# A nanobody against a Rhodococcus SAM-dependent methyltransferase

The target, a SAM-dependent methyltransferase from Rhodococcus: MDAHEWDLRYREEVPAPGSAPDPDVVEFVTALPAGRALDLGCGAGRHALWLALHAWQVHAVDFSTSALAAAVRAASPLPRATRDRLTWVDADVTTVEYRPEYDLVLVCDLHLLPESRRGLLRRAAGALRPGGTLIARTETIREEETGTHGSPCTPEELADDVRDLVTIVASRPASVETPAGIAGTGPHQPRAGALLVAFRRSVGS

The starting nanobody, numbered sequentially rather than by an antibody scheme: QVQLVESGGGLVQVGGSLRLSCVVSGSIFSSSSMGWYRQAPGKRREMVADINSGGSTIYAGSVKGRFTISRDNAKKTSYLQMNNVKPEDTGVYYCRLAQGSNYWGQGTQVTVSS

In silico complex, binder last:
């Protein structure tokens, strides 16, 4: 899917600016002291905005100019101090080089083929300072909706992409919210994804 | 009003070096991030390097190990040091300041010749 196709899909499926962050992200990040965060594939900024409101300095990277424009608009009513903690970067997350300086790296809701996903997750782990936290989340869409190809990522597949670089804190199905207003959103139709939470191991002894 | 003025562009030989500067006025520079983007004819503007207020940097893979972004808060200036330039580095280089909103300079041409 190229950036134009992603932009069109984003317009049709994206909730209002300022959407709430994933409950899993809130759960694990709330336990961390605020520092430097990297939000890879930030979209319209639901995580980046929440992080900045909680004192994180955020590099938020996305290829979609439409998504970043929406993120800037969503940030505009926020206090100046909060807006100053946000940096929106128009770049392809799979081709950018990251220095190992971040306390937190998020990789949420990116639709990548397995080899590209593995490459990105390993770069994301490498962007952490020692002891920094990686949170990755993918979507698992019901197979009847997707036709089964490019198979959804499992929690174990996410963990395997980075297991040699990190200590795993959690590797499980992501928490599911049933959005109000989506047809067929009864209790039995979740949009589950895979969740990985890990921290970068310190070098040596 | 925020203004960004790029300088240092020009003609450079393959393998040579060039340093771009971006002077900023009308902002609290120390709380901002600075970026450099480039655009070749017929191509989308692409990020080359970014440095945030905390000093963290990111680079396009195509310039890894060859370009260095830096900032001098006292002079309200961002720099892009371009070493070992290649023909594909040719384009218009834009300085970007991010402080809530994005602010852009007018661009400076870099042309790499063999």
């Amino acid at each position: 899917m190229d950036a134009h196709e992603w932009d069109l899909r984003y317009r049709e499926e994206v909730p209002a600016p300022g959407s709430a962050p994933d409950p899993d992200v809130v759960e694990f990040v709330t336990a961390l002291p605020a520092g430097r965060a990297l939000d890879l594939g930030c979209g319209a900024g639901r995580h980046a905005l929440w992080l900045a409101l909680h004192a994180w300095q955020v590099h938020a990277v996305d290829f979609s100019t439409s998504a970043l424009a929406a993120a800037v608009r969503a940030a505009s009513p926020l206090p100046r101090a909060t807006r100053d903690r946000l940096t929106w970067v128009d770049a392809d997350v799979t081709t950018v080089e990251y220095r190992p300086e971040y306390d937190l790296v998020l990789v949420c809701d990116l639709h990548l083929l397995p080899e590209s996903r593995r490459g990105l997750l390993r770069r994301a782990a490498g962007a952490l300072r020692p002891g920094g936290t990686l949170i990755a989340r993918t979507e698992t869409i019901r197979e009847e909706e997707t036709g089964t190809h490019g198979s959804p990522c499992t929690p174990e597949e996410l963990a395997d992409d980075v297991r040699d670089l990190v200590t795993i804190v959690a590797s499980r199905p992501a928490s599911v919210e049933t959005p109000a207003g989506i047809a067929g959103t009864g209790p039995h139709q979740p949009r589950a994804g895979a969740l990985l939470v890990a921290f970068r191991r310190s070098v040596g002894s | 009003q925020v203004q960004l003025v790029e300088s240092g562009g020009g003609l450079v030989q393959v393998g040579g070096s060039l340093r771009l500067s971006c002077v900023v006025s009308g902002s609290i520079f120390s709380s901002s991030s600075m970026g450099w983007y480039r655009q070749a004819p017929g191509k989308r503007r692409e990020m080359v390097a970014d440095i945030n207020s905390g000093g963290s940097t990111i680079y396009a893979g195509s310039v890894k190990g060859r370009f260095t972004i830096s900032r001098d808060n006292a002079k309200k200036t961002s720099y892009l040091q371009m070493n070992n330039v290649k023909p594909e580095d040719t384009g218009v280089y834009y300085c970007r300041l991010a402080q809530g909103s994005n602010y852009w300079g007018q661009g400076t041409q870099v042309t790499v010749s063999s």

Every structure and binding outcome here comes from computation, not from experiment.

## CDR2 and the target's strands

The thing to know about the first mutant, p.Asn52Pro + p.Ser56Pro + p.Asn102Phe, is that it is predicted to strengthen the interaction greatly. In CDR2, Asn52 hydrogen-bonds to target His59, whereas Pro52 rests against His59 and Thr87. Ser56 hydrogen-bonds to target Arg36 and touches Tyr102, whereas Pro56 lies against Arg36, His59, Glu101 and Tyr102. In CDR3, Asn102 has no lasting partner, but Phe102 reaches target Leu68, Val72 and Trp88.

The binder's Gly54 backbone gains a hydrogen bond to His59, while its Ser33, Asp50 and Ser53 lose theirs to the target. Nonpolar contact and a stiffer loop plausibly outweigh those losses, though no single mutation can be credited from this mutant alone. It becomes the running best.

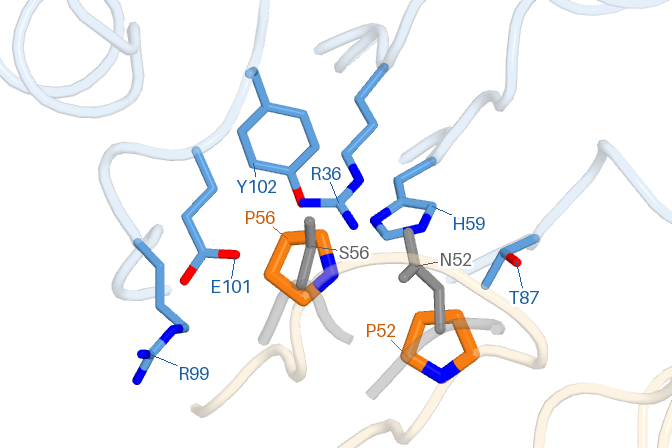
Mutations p.Ser56Pro + p.Asn52Pro, with old side chains gray, new ones orange, and target Arg36, His59, Thr87, Arg99, Glu101 and Tyr102 blue. Dashes in these pictures mark polar contacts in a single prediction; the text follows the consensus of the predictions, so the two can differ.

In terms of predicted binding, p.Ile58Phe makes the binder superior to the running best. Ile58 of CDR2 now meets only target His59. Phe58 keeps that contact and extends to Leu38, Val89, Val96 and Tyr98. The broad ring seems to fill a largely hydrophobic patch between the target's strands and a neighboring loop. The mutation is carried forward.

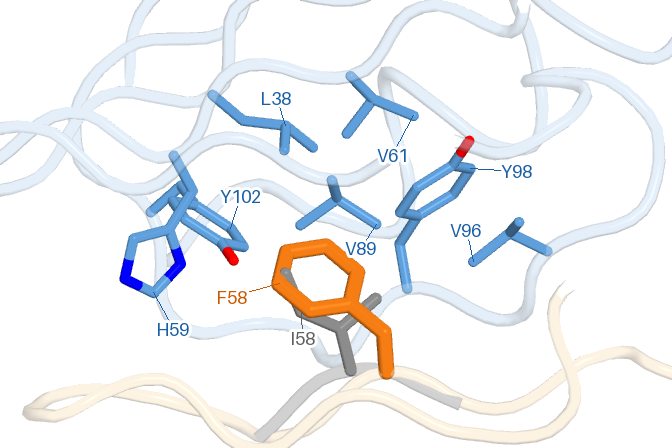
Mutation p.Ile58Phe with target Leu38, His59, Val61, Val89, Val96, Tyr98 and Tyr102.

For p.Pro56Thr against the running best, the computed outcome is strongly negative for binding. Pro56 nestles among target Arg36, His59, Arg99, Glu101 and Tyr102. With threonine, the binder cannot be placed reliably, so there are no new contacts to compare. Losing proline's restraint on the backbone is a possible cause, and Pro56 stays.

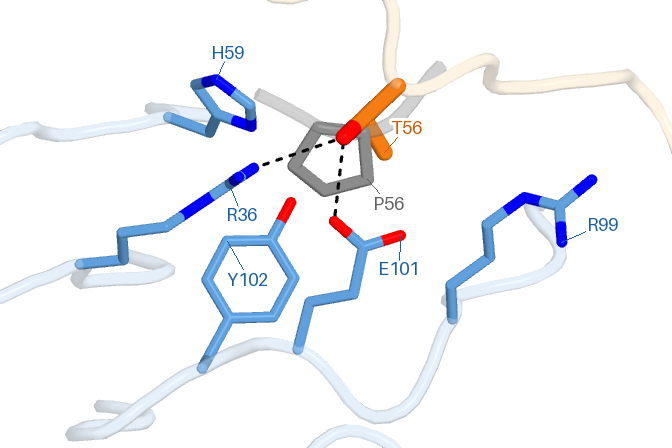
Mutation p.Pro56Thr with target Arg36, His59, Arg99, Glu101 and Tyr102.

With p.Thr57Glu, the modelled binder appears to bind less tightly. Thr57 only grazes target Arg99, and Glu57 forms a salt bridge with it. However, the binder's Gly54 backbone switches its hydrogen bond from His59 to Arg36, and Pro56 loses touch with His59. The new charge pair apparently fails to repay this shift in CDR2, so Thr57 is retained.

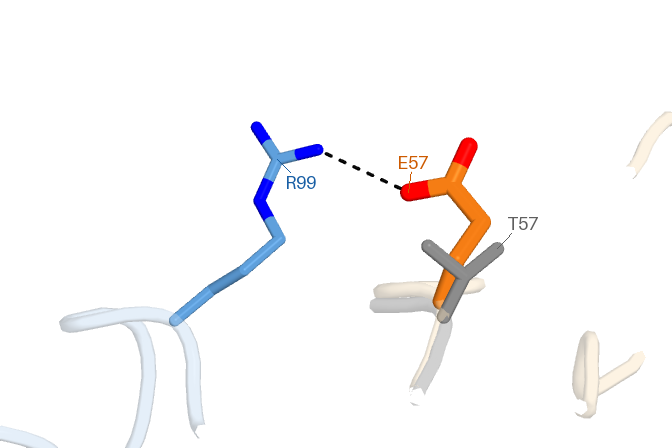
Mutation p.Thr57Glu with target Arg99.

In this model, p.Pro52Leu appears to leave the binder much worse at binding the target. Pro52 sits against target His59 and Thr87, while the leucine mutant yields no dependable binding arrangement. Both residues are nonpolar, which suggests that proline's compact shape or backbone constraint matters. The running best is unchanged.

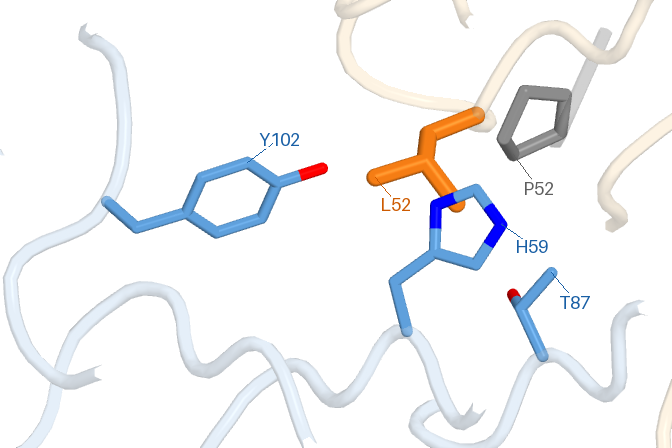
Mutation p.Pro52Leu with target His59, Thr87 and Tyr102.

## CDR3 near the target's Trp88 and Val72

The thing to know about p.Arg96Leu is that it is predicted to weaken the interaction severely. The binder's Arg96 hydrogen-bonds to the backbone of target Trp88, something a leucine side chain cannot do. The mutant's position on the target is too uncertain to read contacts from, but the loss of this polar anchor is a reasonable explanation. Arg96 is kept.

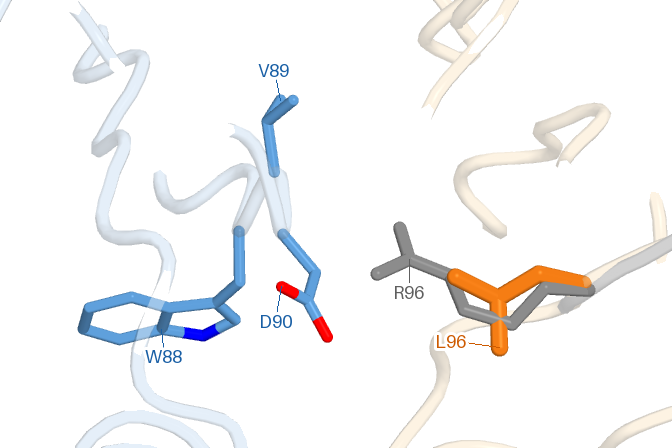
Mutation p.Arg96Leu, laid onto the earlier design's pose, with target Trp88, Val89 and Asp90.

In terms of binding the target, p.Gly100Asp is predicted to make the binder superior to the running best. Glycine and aspartate alike merely brush target Val72, so the contacts do not explain the gain. Aspartate may limit the flexibility of CDR3, but that is conjecture. This mutant becomes the running best.

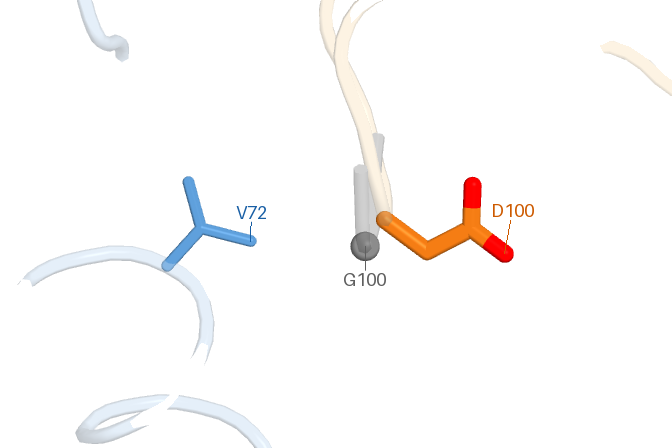
Mutation p.Gly100Asp with target Val72.

## CDR2 around the target's Arg36 and His59

The computed outcome of p.Gly55Lys against the running best is strongly negative for binding. Gly55 makes only glancing contact with target Arg36 and His59, while Lys55 hydrogen-bonds to Arg36 through its backbone. Binder Ile28 gains contact with target Arg80, and Phe58 with target Tyr102, but the bond from Gly54 to His59 disappears. The turn may need a backbone shape that glycine adopts most easily. Gly55 stays.

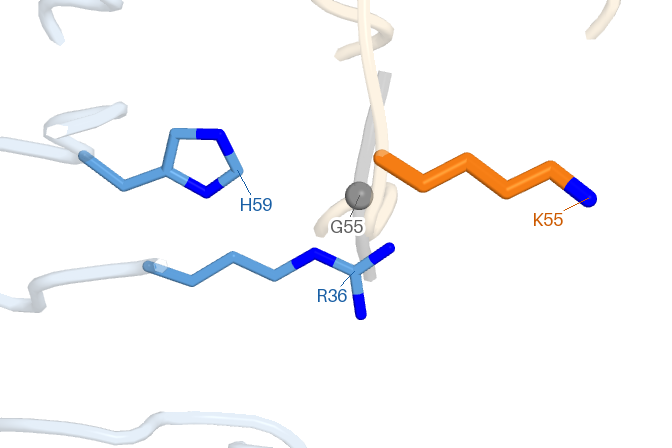
Mutation p.Gly55Lys with target Arg36 and His59.

With the reversion p.Phe58Ile, the binder is predicted to bind far less tightly. Isoleucine retains target His59 but gives up Leu38, Val89, Val96 and Tyr98, and binder Pro56 loses contact with Arg99. This mirrors the earlier exchange and supports the idea that the patch needs the ring's reach. Phe58 remains.

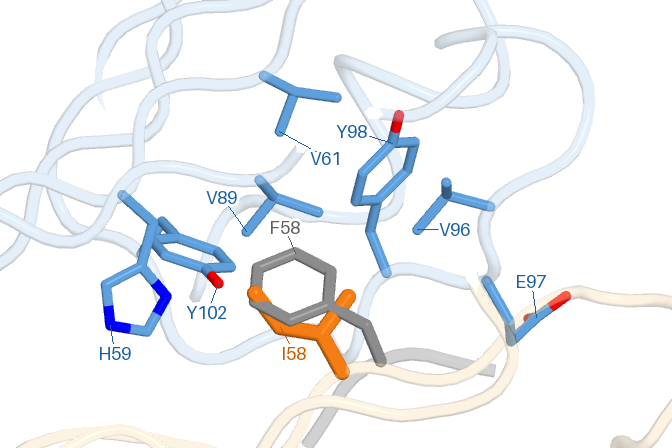
Mutation p.Phe58Ile with target His59, Val61, Val89, Val96, Glu97, Tyr98 and Tyr102.

In this model, p.Gly55Asp + p.Thr57Ser + p.Tyr59Asp appears to leave the binder much worse at binding. Where Gly55 scarcely meets the target, Asp55 forms a salt bridge with Arg36 and leans on His59. Ser57 replaces a faint contact with target Arg99 by a backbone hydrogen bond, and Asp59 preserves Tyr59's backbone pairing with target Glu97. Yet binder Gly54 again loses His59, and Pro56 loses target Tyr102.

The blame cannot be apportioned. Still, position 55 has now fared poorly with either charge, which fits a need for glycine better than simple repulsion by Arg36. None of these mutations is kept.

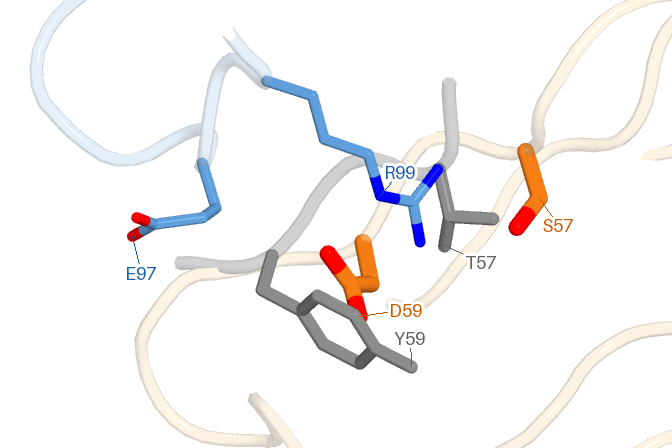
Mutations p.Tyr59Asp + p.Thr57Ser with target Glu97 and Arg99.

The thing to know about p.Pro56Thr, now in a binder carrying Asp100, is that it again sharply weakens the predicted interaction. This time the contacts can be read. Proline's spread across target Arg36, Arg99, Glu101 and Tyr102 shrinks to a slight touch on Arg36. Binder Pro52 and Gly54 both lose His59, and binder Lys64 comes near the similarly charged target Arg99. Pro56 seems to position its neighbors as well as make contacts, and it is retained.

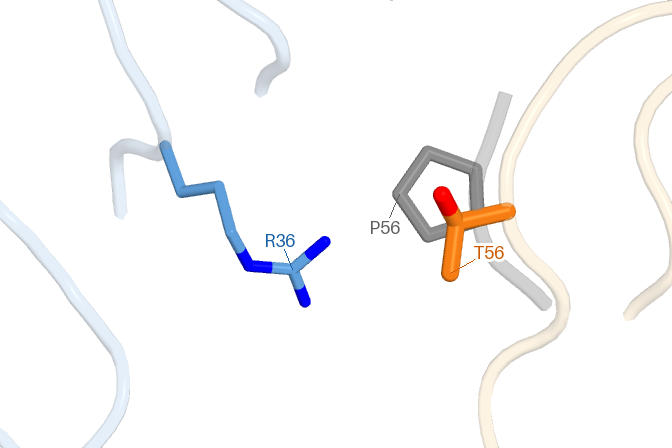
Mutation p.Pro56Thr, with the old binder laid onto the new pose, beside target Arg36.

In terms of predicted binding, p.Pro52Leu + p.Gly54Leu + p.Phe58Met makes the binder far inferior to the running best. Leu52 meets target His59 and Thr87, as proline does. The backbone hydrogen bond at position 54 moves from His59 to Arg36. Met58 covers most of phenylalanine's patch, exchanging Leu38 for Val61, and binder Pro56 loses Arg99. Since p.Pro52Leu is also damaging alone, it may account for much of the loss, leaving the other mutations' effects unresolved. The running best stands.

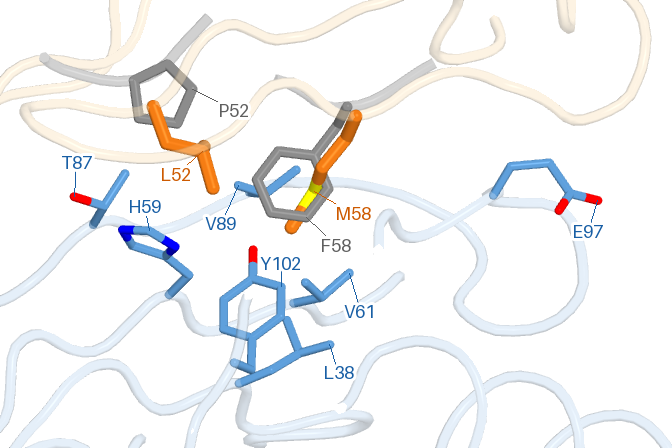
Mutations p.Phe58Met + p.Pro52Leu with target Leu38, His59, Val61, Thr87, Val89, Glu97 and Tyr102.

Against the running best, p.Pro52Lys gives a computed outcome that is strongly negative for binding. Lysine keeps proline's contact with target Thr87 but not with His59. Binder Asp50 also loses Val89, Gly54 loses its bond to His59, and Pro56 loses Arg36. With both leucine and lysine faring poorly, the likely requirement is a small, rigid residue that seats the loop. Pro52 stays.

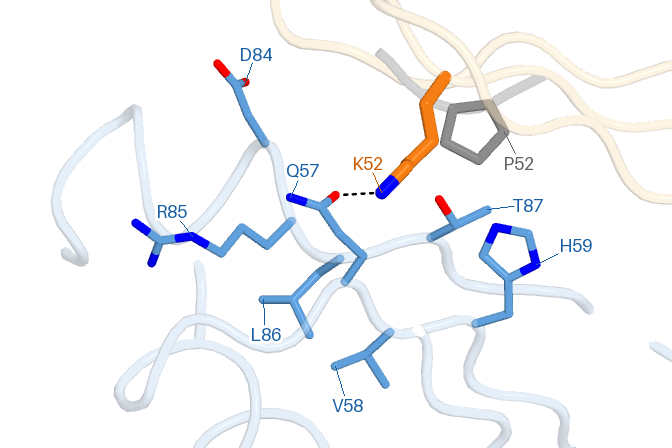
Mutation p.Pro52Lys, with the old binder laid onto the new pose, near target Gln57, His59, Asp84 and Thr87.

With p.Ser33Asn + p.Thr57Trp + p.Phe58Met, the modelled binder appears to bind less tightly. In CDR1, Ser33 hardly reaches target Thr87, whereas Asn33 presses against it and hydrogen-bonds to the Trp88 backbone. Trp57, despite its bulk, only skims Arg99, as threonine does. Met58 keeps Val89 and Val96 and adds Val61, but loses Leu38, His59 and Tyr98.

The binder's Ser53 and Gly55 backbones now bond to His59, while Gly54 turns to Arg36. Poorer coverage at position 58 could explain the decline, but no mutation is isolated here, and none is carried forward.

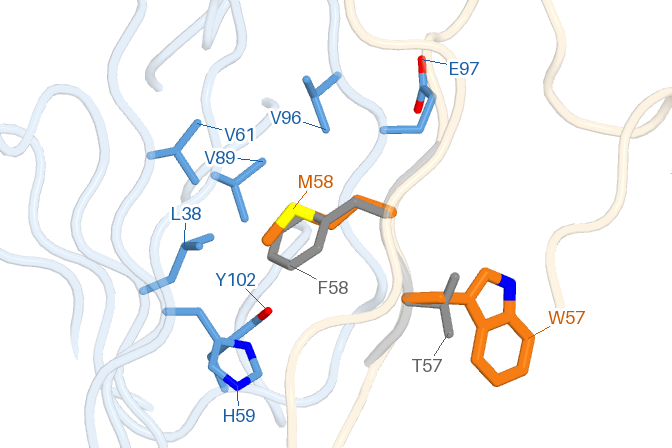
Mutations p.Phe58Met + p.Thr57Trp with target Leu38, His59, Val61, Val89, Val96, Glu97 and Tyr102.

In this model, the reversion p.Pro56Ser appears to leave the binder much worse at binding. Serine only brushes target Arg36 and Gln57, in place of proline's contacts with Arg36, Arg99, Glu101 and Tyr102. As with threonine, binder Pro52 and Gly54 lose His59. This suggests that Pro56 contributes to the first mutant's gain, and it is kept.

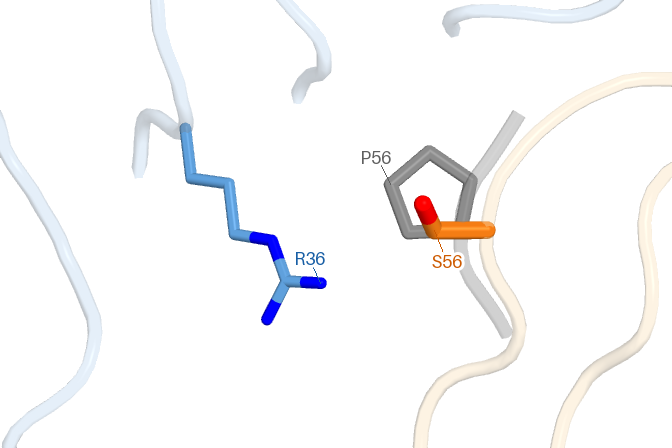
Mutation p.Pro56Ser, with the old binder laid onto the new pose, beside target Arg36.

## The interface as a whole

The best design overall carries p.Asn52Pro + p.Ser56Pro + p.Ile58Phe + p.Gly100Asp + p.Asn102Phe. It is predicted to bind far better than the starting nanobody, with a confidently modelled interface.

Its sequence is: QVQLVESGGGLVQVGGSLRLSCVVSGSIFSSSSMGWYRQAPGKRREMVADIPSGGPTFYAGSVKGRFTISRDNAKKTSYLQMNNVKPEDTGVYYCRLAQDSFYWGQGTQVTVSS

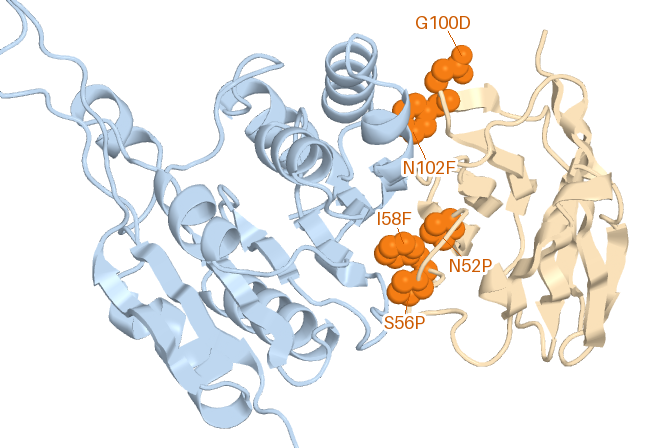
The whole final complex, with the target pale blue, the binder pale orange, and side chains that differ from the start as orange spheres.

The predictions favor a CDR2 shaped to sit closely around target His59. That means proline at binder positions 52 and 56, glycine at 55, and a Gly54 backbone able to bond to His59. Position 58 does best with an aromatic ring spanning target Leu38, His59, Val89, Val96 and Tyr98.

In CDR3, they favor Arg96 as a hydrogen-bond donor to the target's Trp88 backbone, and Asp100 for reasons that remain unclear. Phe102 suits the hydrophobic surface of target Leu68, Val72 and Trp88, though it is never tested alone. Further support comes from binder Ser31 at target Asp84, Tyr37 at Asp90, Met47 at Ala91 and Val96, and Asp50 at Val89. The binder's Tyr59 and Gly61 backbones pair with target Glu97 and Thr95, and Lys64 forms a salt bridge with Glu97.

The predictions disfavor replacing either proline, giving up the ring at 58, or putting a nonpolar residue at 96. They also warn against adding salt bridges to target Arg36 or Arg99 at the cost of the loop's fit around His59.